# Side-chain swaps in a nanobody against a DUF7674 helical surface

A helical surface offers few free backbone groups, so a binder has to recognize it mostly through side chains. This site, on a DUF7674 domain-containing protein from Micrococcales, mixes aromatic rings with small, polar and charged residues. The problem was to cover the nonpolar parts without stranding the polar ones away from water.

Target sequence: MRLVEQWVFGLVSAVPELTPYYDSHVRANGALDAEVFLRMASTWAARQGATEPVLRLLSALERDYEGGGPKVRGIIEGSFVEPLAAHPLAHSFGPRLRRAARPHSLGHGER

Starting nanobody (VHH): QVQLVESGGGLVQPGRSLRLSCAASGYTISGKGMAWYRQAPGKQRELVASILPTGLTLYADSVKGRFTISRDNGKNTVYLQMNSLKPEDTAVYYCNVIRDNYWGQGTQVTVSS

Folding the sequences together gives this model.
Amino acid sequence: MRLVEQWVFGLVSAVPELTPYYDSHVRANGALDAEVFLRMASTWAARQGATEPVLRLLSALERDYEGGGPKVRGIIEGSFVEPLAAHPLAHSFGPRLRRAARPHSLGHGER
Amino acid sequence: QVQLVESGGGLVQPGRSLRLSCAASGYTISGKGMAWYRQAPGKQRELVASILPTGLTLYADSVKGRFTISRDNGKNTVYLQMNSLKPEDTAVYYCNVIRDNYWGQGTQVTVSS
Repeated sequence: MRLVEQWVFGLVSAVPELTPYYDSHVRANGALDAEVFLRMASTWAARQGATEPVLRLLSALERDYEGGGPKVRGIIEGSFVEPLAAHPLAHSFGPRLRRAARPHSLGHGER
Repeated sequence: QVQLVESGGGLVQPGRSLRLSCAASGYTISGKGMAWYRQAPGKQRELVASILPTGLTLYADSVKGRFTISRDNGKNTVYLQMNSLKPEDTAVYYCNVIRDNYWGQGTQVTVSS
């Protein structure tokens, strides 16, 4: 929990345009829910398109996908990448996020 | 050349206060997130407090209500006000620039009778 909270705080530091959404989310929810926040950030990115702040977010997530550990990776995959898999913004994904957008064909992961 | 220099640590009795400072040189903190971490002997380094350029703060549960992080961009410095110190606060305290991975060398805080 603490690592995920600091990770999200670091994302907002890198993409200050997300600050009002972070603040609003924590106030409404009473605490950070990283999966909900990352899905909100995914929706925001889709509405913005490939603007400079969104490209900064994609770059930060690309870096964190490998360095953040399994929990961070899972949140990036399920909350941020999955909703964008068929969106034109996926053309701006780096190689790690692009791999994360590919369908999984094994076991329960397919669901 | 980026340098972060922590100061203000020392030996204090339980219940007392200390104020830590982290002065940055070769790096401008006004647009960056800053954090304090601590590491006690035999333990992993843990987050104590973070502050964003917007003024948003994040605290470890163990220090909420007792510690306050602040910044003075004019002095290029970040502070940690530590009130009601407990023996379990004994650690080396490190200043850090979030996501740029700049760290200071640390300042020792010892809380003991």

Numbering is sequential along each chain and follows no antibody scheme. All structures and outcomes were computed, and none was confirmed by experiment.

In the starting model, the binder's CDR2 residues S50, L52, L56 and L58 surrounded target F9, and binder R99 in CDR3 reached target D64. In the framework, L47 lay against target Q6 and D61 formed a salt bridge with target R2.

## R99N

The first candidate, R99N, was inferior to the starting design by the score. The arginine had packed against target G10 and A14 and paired with D64, despite the like charge of target R63 nearby. Asparagine is shorter and neutral, and the model could not place this variant with confidence.

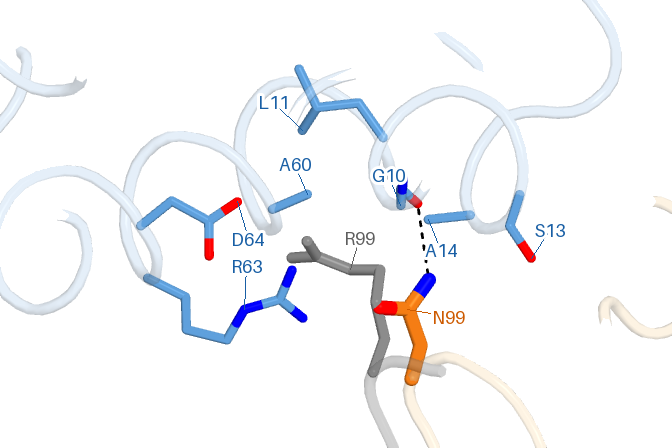
R99N near target G10, R63 and D64, with the old side chain gray, the new one orange and target residues blue. Throughout, dashed lines are the polar contacts of just the one model drawn; the description keeps to bonds found in a majority of the models.

## R99H

With R99H, predicted affinity fell sharply. No reliable binding mode emerged. Histidine is mostly uncharged at neutral pH and lacks arginine's reach, so it was probably a poor partner for target D64.

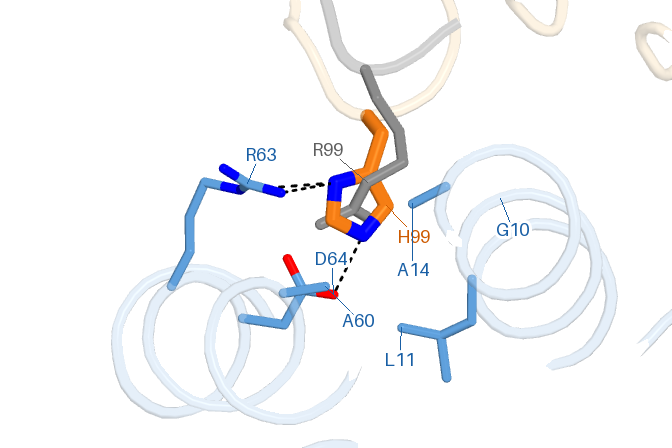
R99H with target G10, A14, R63 and D64.

## L56M

L56M in CDR2 proved far inferior by the score. The leucine had rested on target F9 and Y22, whereas the methionine variant had no dependable placement. Both side chains are hydrophobic, which suggested that leucine's compact, branched shape mattered against these rings.

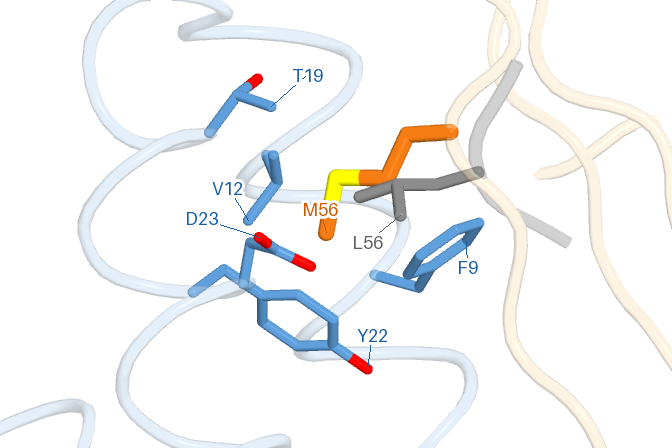
L56M beside target F9, T19 and Y22.

## G33E/L58M

Predicted affinity dropped steeply for G33E/L58M. Binder G33 in CDR1 had hydrogen-bonded through its backbone to target S13, and binder L58 had packed against target E5 and F9. Glutamate may have crowded a close approach, or methionine may have fitted poorly. The complex was too uncertain to separate these explanations.

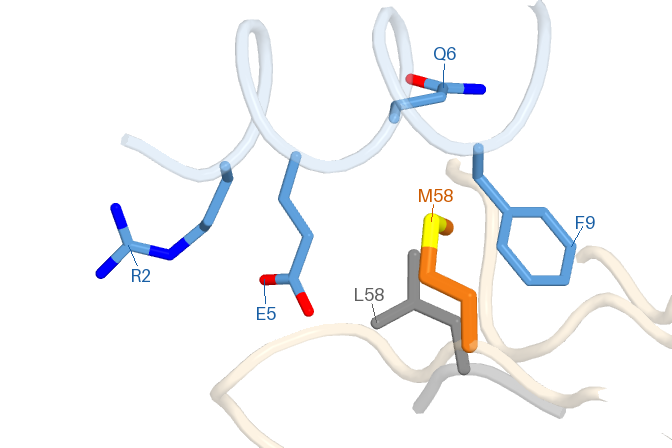
The L58M swap with target E5, Q6 and F9.

## L58G/R99Y

The L58G/R99Y candidate was much inferior by the score. Glycine removed the side chain covering target E5 and F9, and tyrosine removed the charge facing target D64. Either loss could have accounted for the uncertain modelled complex.

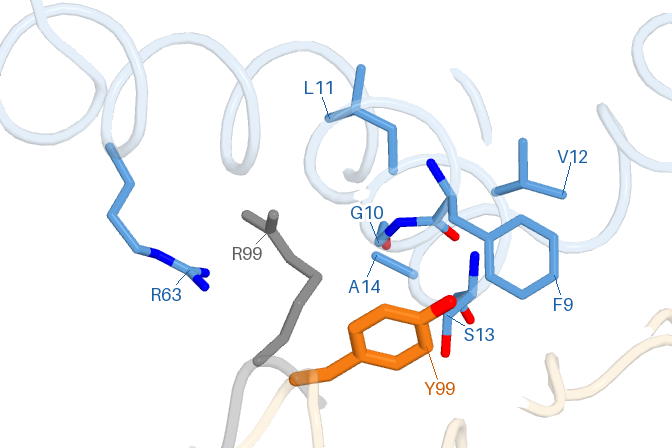
R99Y laid onto the earlier design's pose, near target G10, A14 and R63.

## R99Q

R99Q brought a large fall in predicted affinity. Glutamine is longer than asparagine but equally unable to form a salt bridge with target D64, and its complex was likewise unresolved. The starting sequence remained the best design so far.

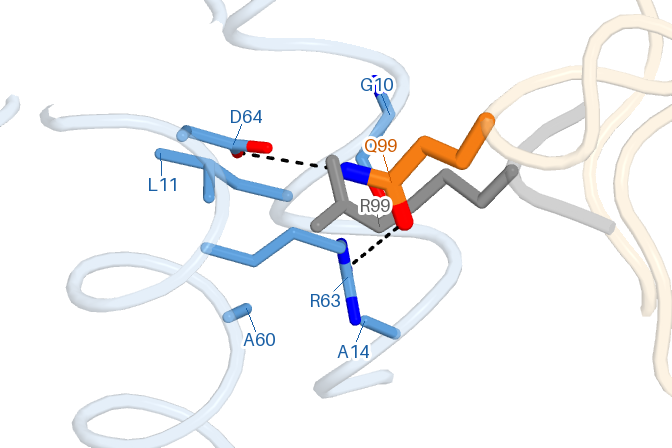
R99Q alongside target A14, R63 and D64.

## I51A/L52T

For I51A/L52T in CDR2, predicted affinity rose sharply. Binder residue 51 only grazed target F9 before and after, and T52 kept the leucine's contacts with target F9, V12 and S13.

The gains appeared at neighboring positions. Binder P53 now packed against target S13, T54 added a hydrogen bond to target T19, and L56 also reached T19. Smaller side chains may have let the loop settle closer, although neither swap could be credited alone. Both were carried forward in the best design so far.

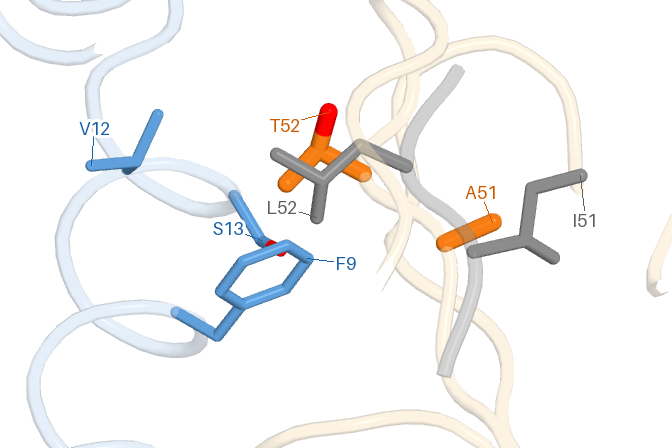
I51A/L52T next to target F9, V12 and S13.

## L56N

L56N was far inferior by the score to the best design so far. Leucine now bridged target F9, T19 and Y22, and the asparagine variant could not be positioned reliably. Asparagine is similar in size, but its polar amide was presumably ill suited to this largely nonpolar patch.

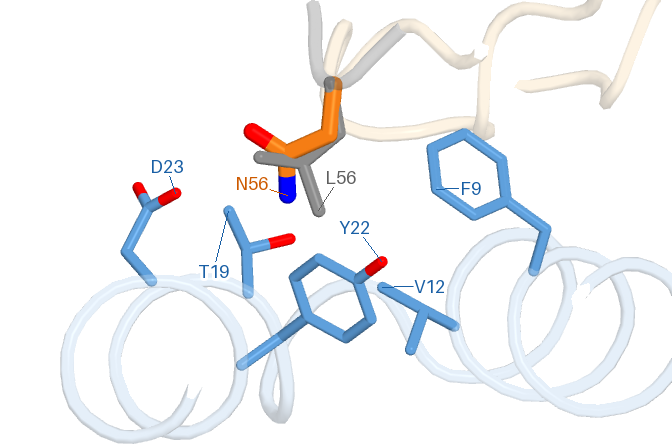
L56N laid onto the earlier design's pose, with target F9, T19 and Y22.

## L56G

Predicted affinity also fell heavily with L56G. Glycine left no side chain to cover target F9, T19 and Y22, and no trustworthy complex formed. Together with the methionine and asparagine results, this implied a need for both nonpolar bulk and a particular shape.

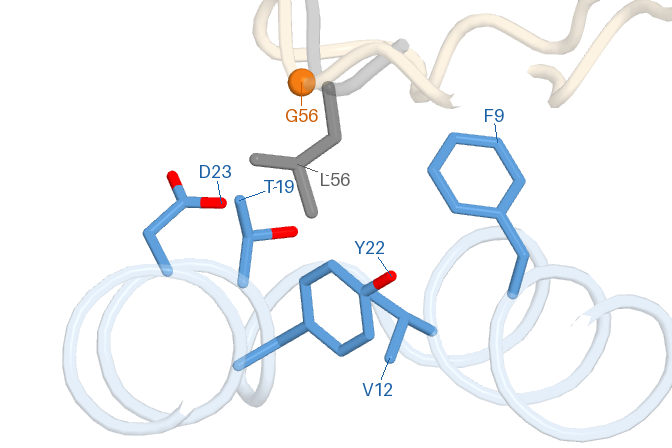
L56G facing target F9, T19 and Y22.

## T54S/R99M

By the score, T54S/R99M was far inferior. Binder T54 had both packed against and hydrogen-bonded to target T19, and serine keeps the hydroxyl but lacks the methyl group. Methionine keeps much of arginine's length but offers no charge to target D64. The binding mode was uncertain, and the two effects could not be separated.

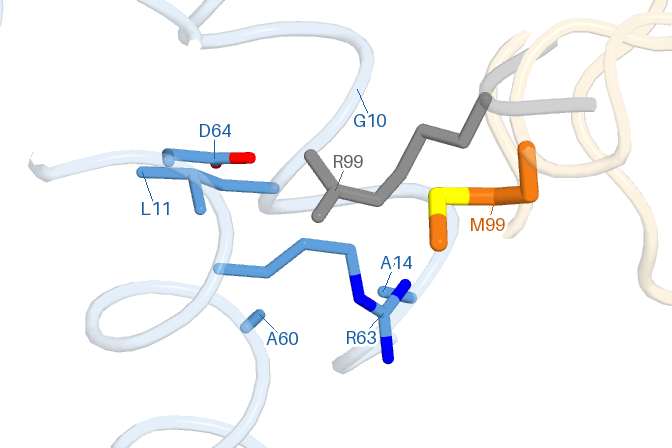
The R99M swap laid onto the earlier design's pose, near target G10, R63 and D64.

## P53S

P53S in CDR2 was superior by the score. Proline had packed against target S13, whereas serine only brushed target P16. Meanwhile, binder I98 in CDR3 gained contacts with target F9 and S13.

Because the serine itself touched so little, the benefit was probably indirect, with removal of the proline ring perhaps letting the loops reseat. In this model, binder R99 also hydrogen-bonded to the backbone of target A60 and, through its own backbone, to target R63. The best design so far now carried I51A/L52T/P53S.

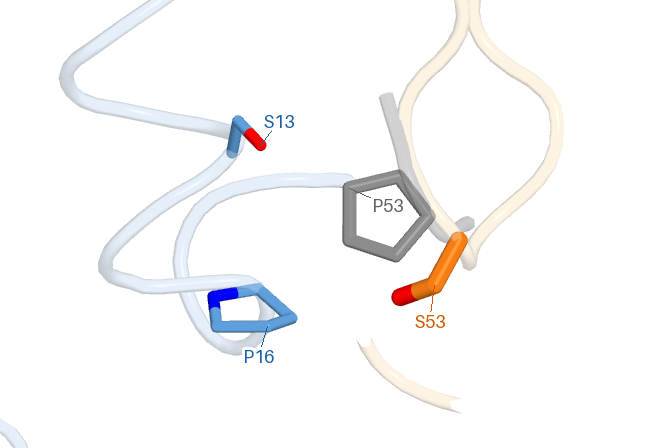
P53S with target S13 and P16.

## L56Y/R99N

L56Y/R99N caused a steep decline in predicted affinity. Tyrosine put a larger ring where leucine had fitted against target F9, T19 and Y22, while asparagine gave up the charge paired with target D64. No clear binding mode resulted. Since R99N had already been unfavorable alone, this candidate said little about the tyrosine.

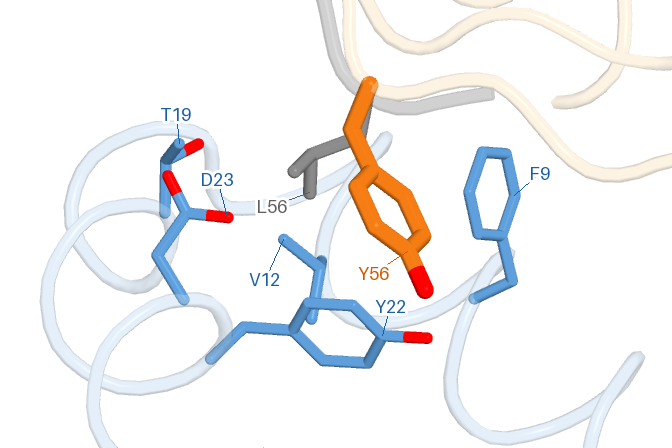
The L56Y swap laid onto the earlier design's pose, beside target F9, T19 and Y22.

## L58Y/I98Q

The score showed L58Y/I98Q to be much inferior. Binder L58 had lain across target E5, Q6 and F9, and I98 against target F9 and S13. Added bulk at one position or added polarity at the other may have disrupted the packing around F9, but the poorly defined complex did not show which.

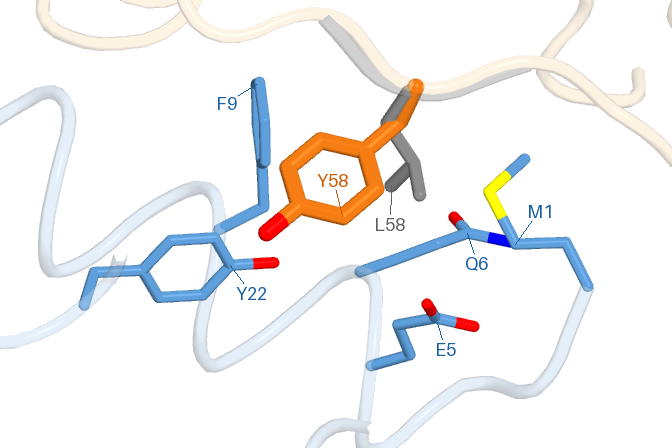
The L58Y swap laid onto the earlier design's pose, with target E5, Q6 and F9.

## R99N on the I51A/L52T/P53S background

On this background, R99N lowered predicted affinity greatly. Here the contacts could be read: asparagine still touched target G10 and hydrogen-bonded to the backbone of target W7, but the D64 salt bridge and the bonds to A60 and R63 were gone. Binder S50 gained a hydrogen bond to target Q6, and I98 lost target S13. The new hydrogen bonds apparently did not make up for arginine's network.

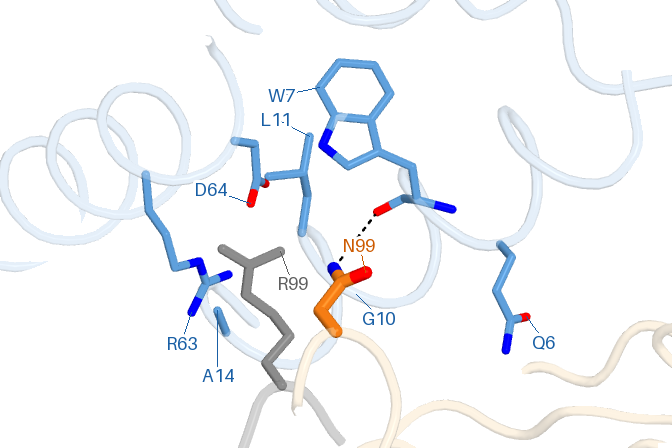
R99N among target W7, G10, R63 and D64.

## L58S

L58S, too, was far inferior by the score. Serine hydrogen-bonded to target E5 and still touched F9, but no longer packed against E5 or Q6. Binder Y37 and I98 gained contacts with target Q6, and T52 with target V12, while T52 and I98 both left target S13. The interface seemed to have shifted, with a small polar group compensating poorly for leucine's broad coverage.

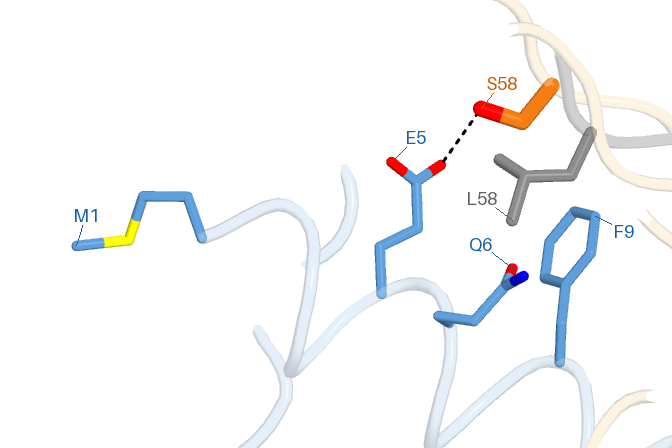
L58S near target E5, Q6 and F9.

## A51S/L56N

With A51S/L56N, predicted affinity fell a long way. Binder A51 had made only glancing contact with target F9, whereas L56 had covered target F9, T19 and Y22. The variant's placement was unreliable. L56N had been strongly unfavorable alone and was the likelier cause, leaving the effect of A51S unknown.

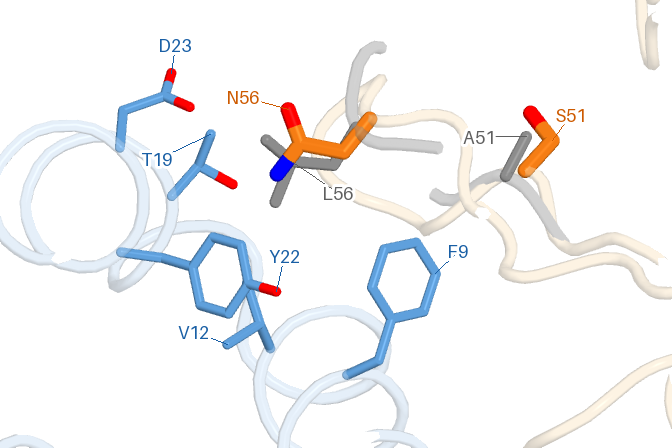
A51S/L56N laid onto the earlier design's pose, with target F9, T19 and Y22.

## R99Q on the I51A/L52T/P53S background

R99Q was far inferior by the score on this background as well. Glutamine kept only the contact with target G10. Binder S50 and the S53 backbone gained hydrogen bonds to target Q6 and S13, respectively, and T52 traded target S13 for V12. Binder L58 lost target Q6, and I98 lost target F9. Removing the nearby like charge did not help, suggesting that pairing with target D64 outweighed any repulsion from R63.

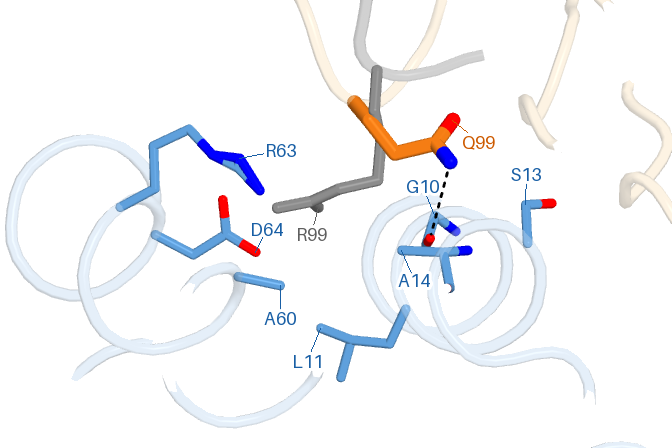
R99Q with target G10, A60, R63 and D64.

## I51A/L52T/P53S

The best design overall carried I51A/L52T/P53S. It was far superior to the start by the score, and its interface was modelled with confidence.

Final sequence: QVQLVESGGGLVQPGRSLRLSCAASGYTISGKGMAWYRQAPGKQRELVASATSTGLTLYADSVKGRFTISRDNGKNTVYLQMNSLKPEDTAVYYCNVIRDNYWGQGTQVTVSS

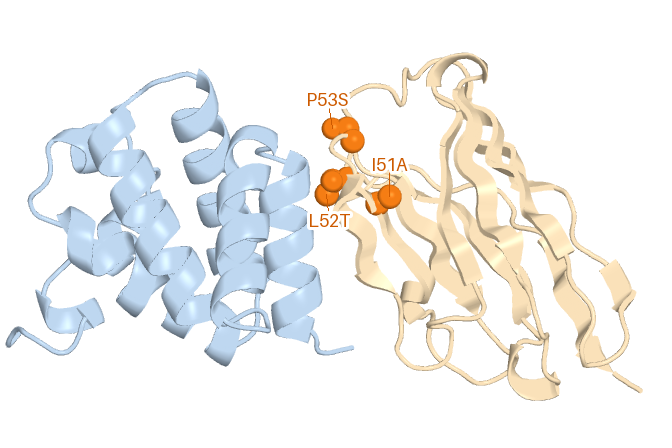
The final complex, with the target pale blue, the binder pale orange and the side chains that differ from the start as orange spheres.

The predictions favored surrounding target F9 with binder S50, T52, L56, L58 and I98. Leucine was preferred at 56, against target F9, T19 and Y22, and at 58, across target E5, Q6 and F9. Position 99 called for arginine, whose length and charge suited target D64 and the A60 backbone. In CDR2, the smaller A51/T52 pair and serine in place of P53 were favored, probably for the fit they allowed nearby.

Binder G33 and T54 supplied hydrogen bonds to target S13 and T19, although they and I98 were only ever swapped in combination. The predictions argued against neutral replacements at 99, against methionine, asparagine or glycine at 56, and against trading the packing of L58 for a hydrogen bond.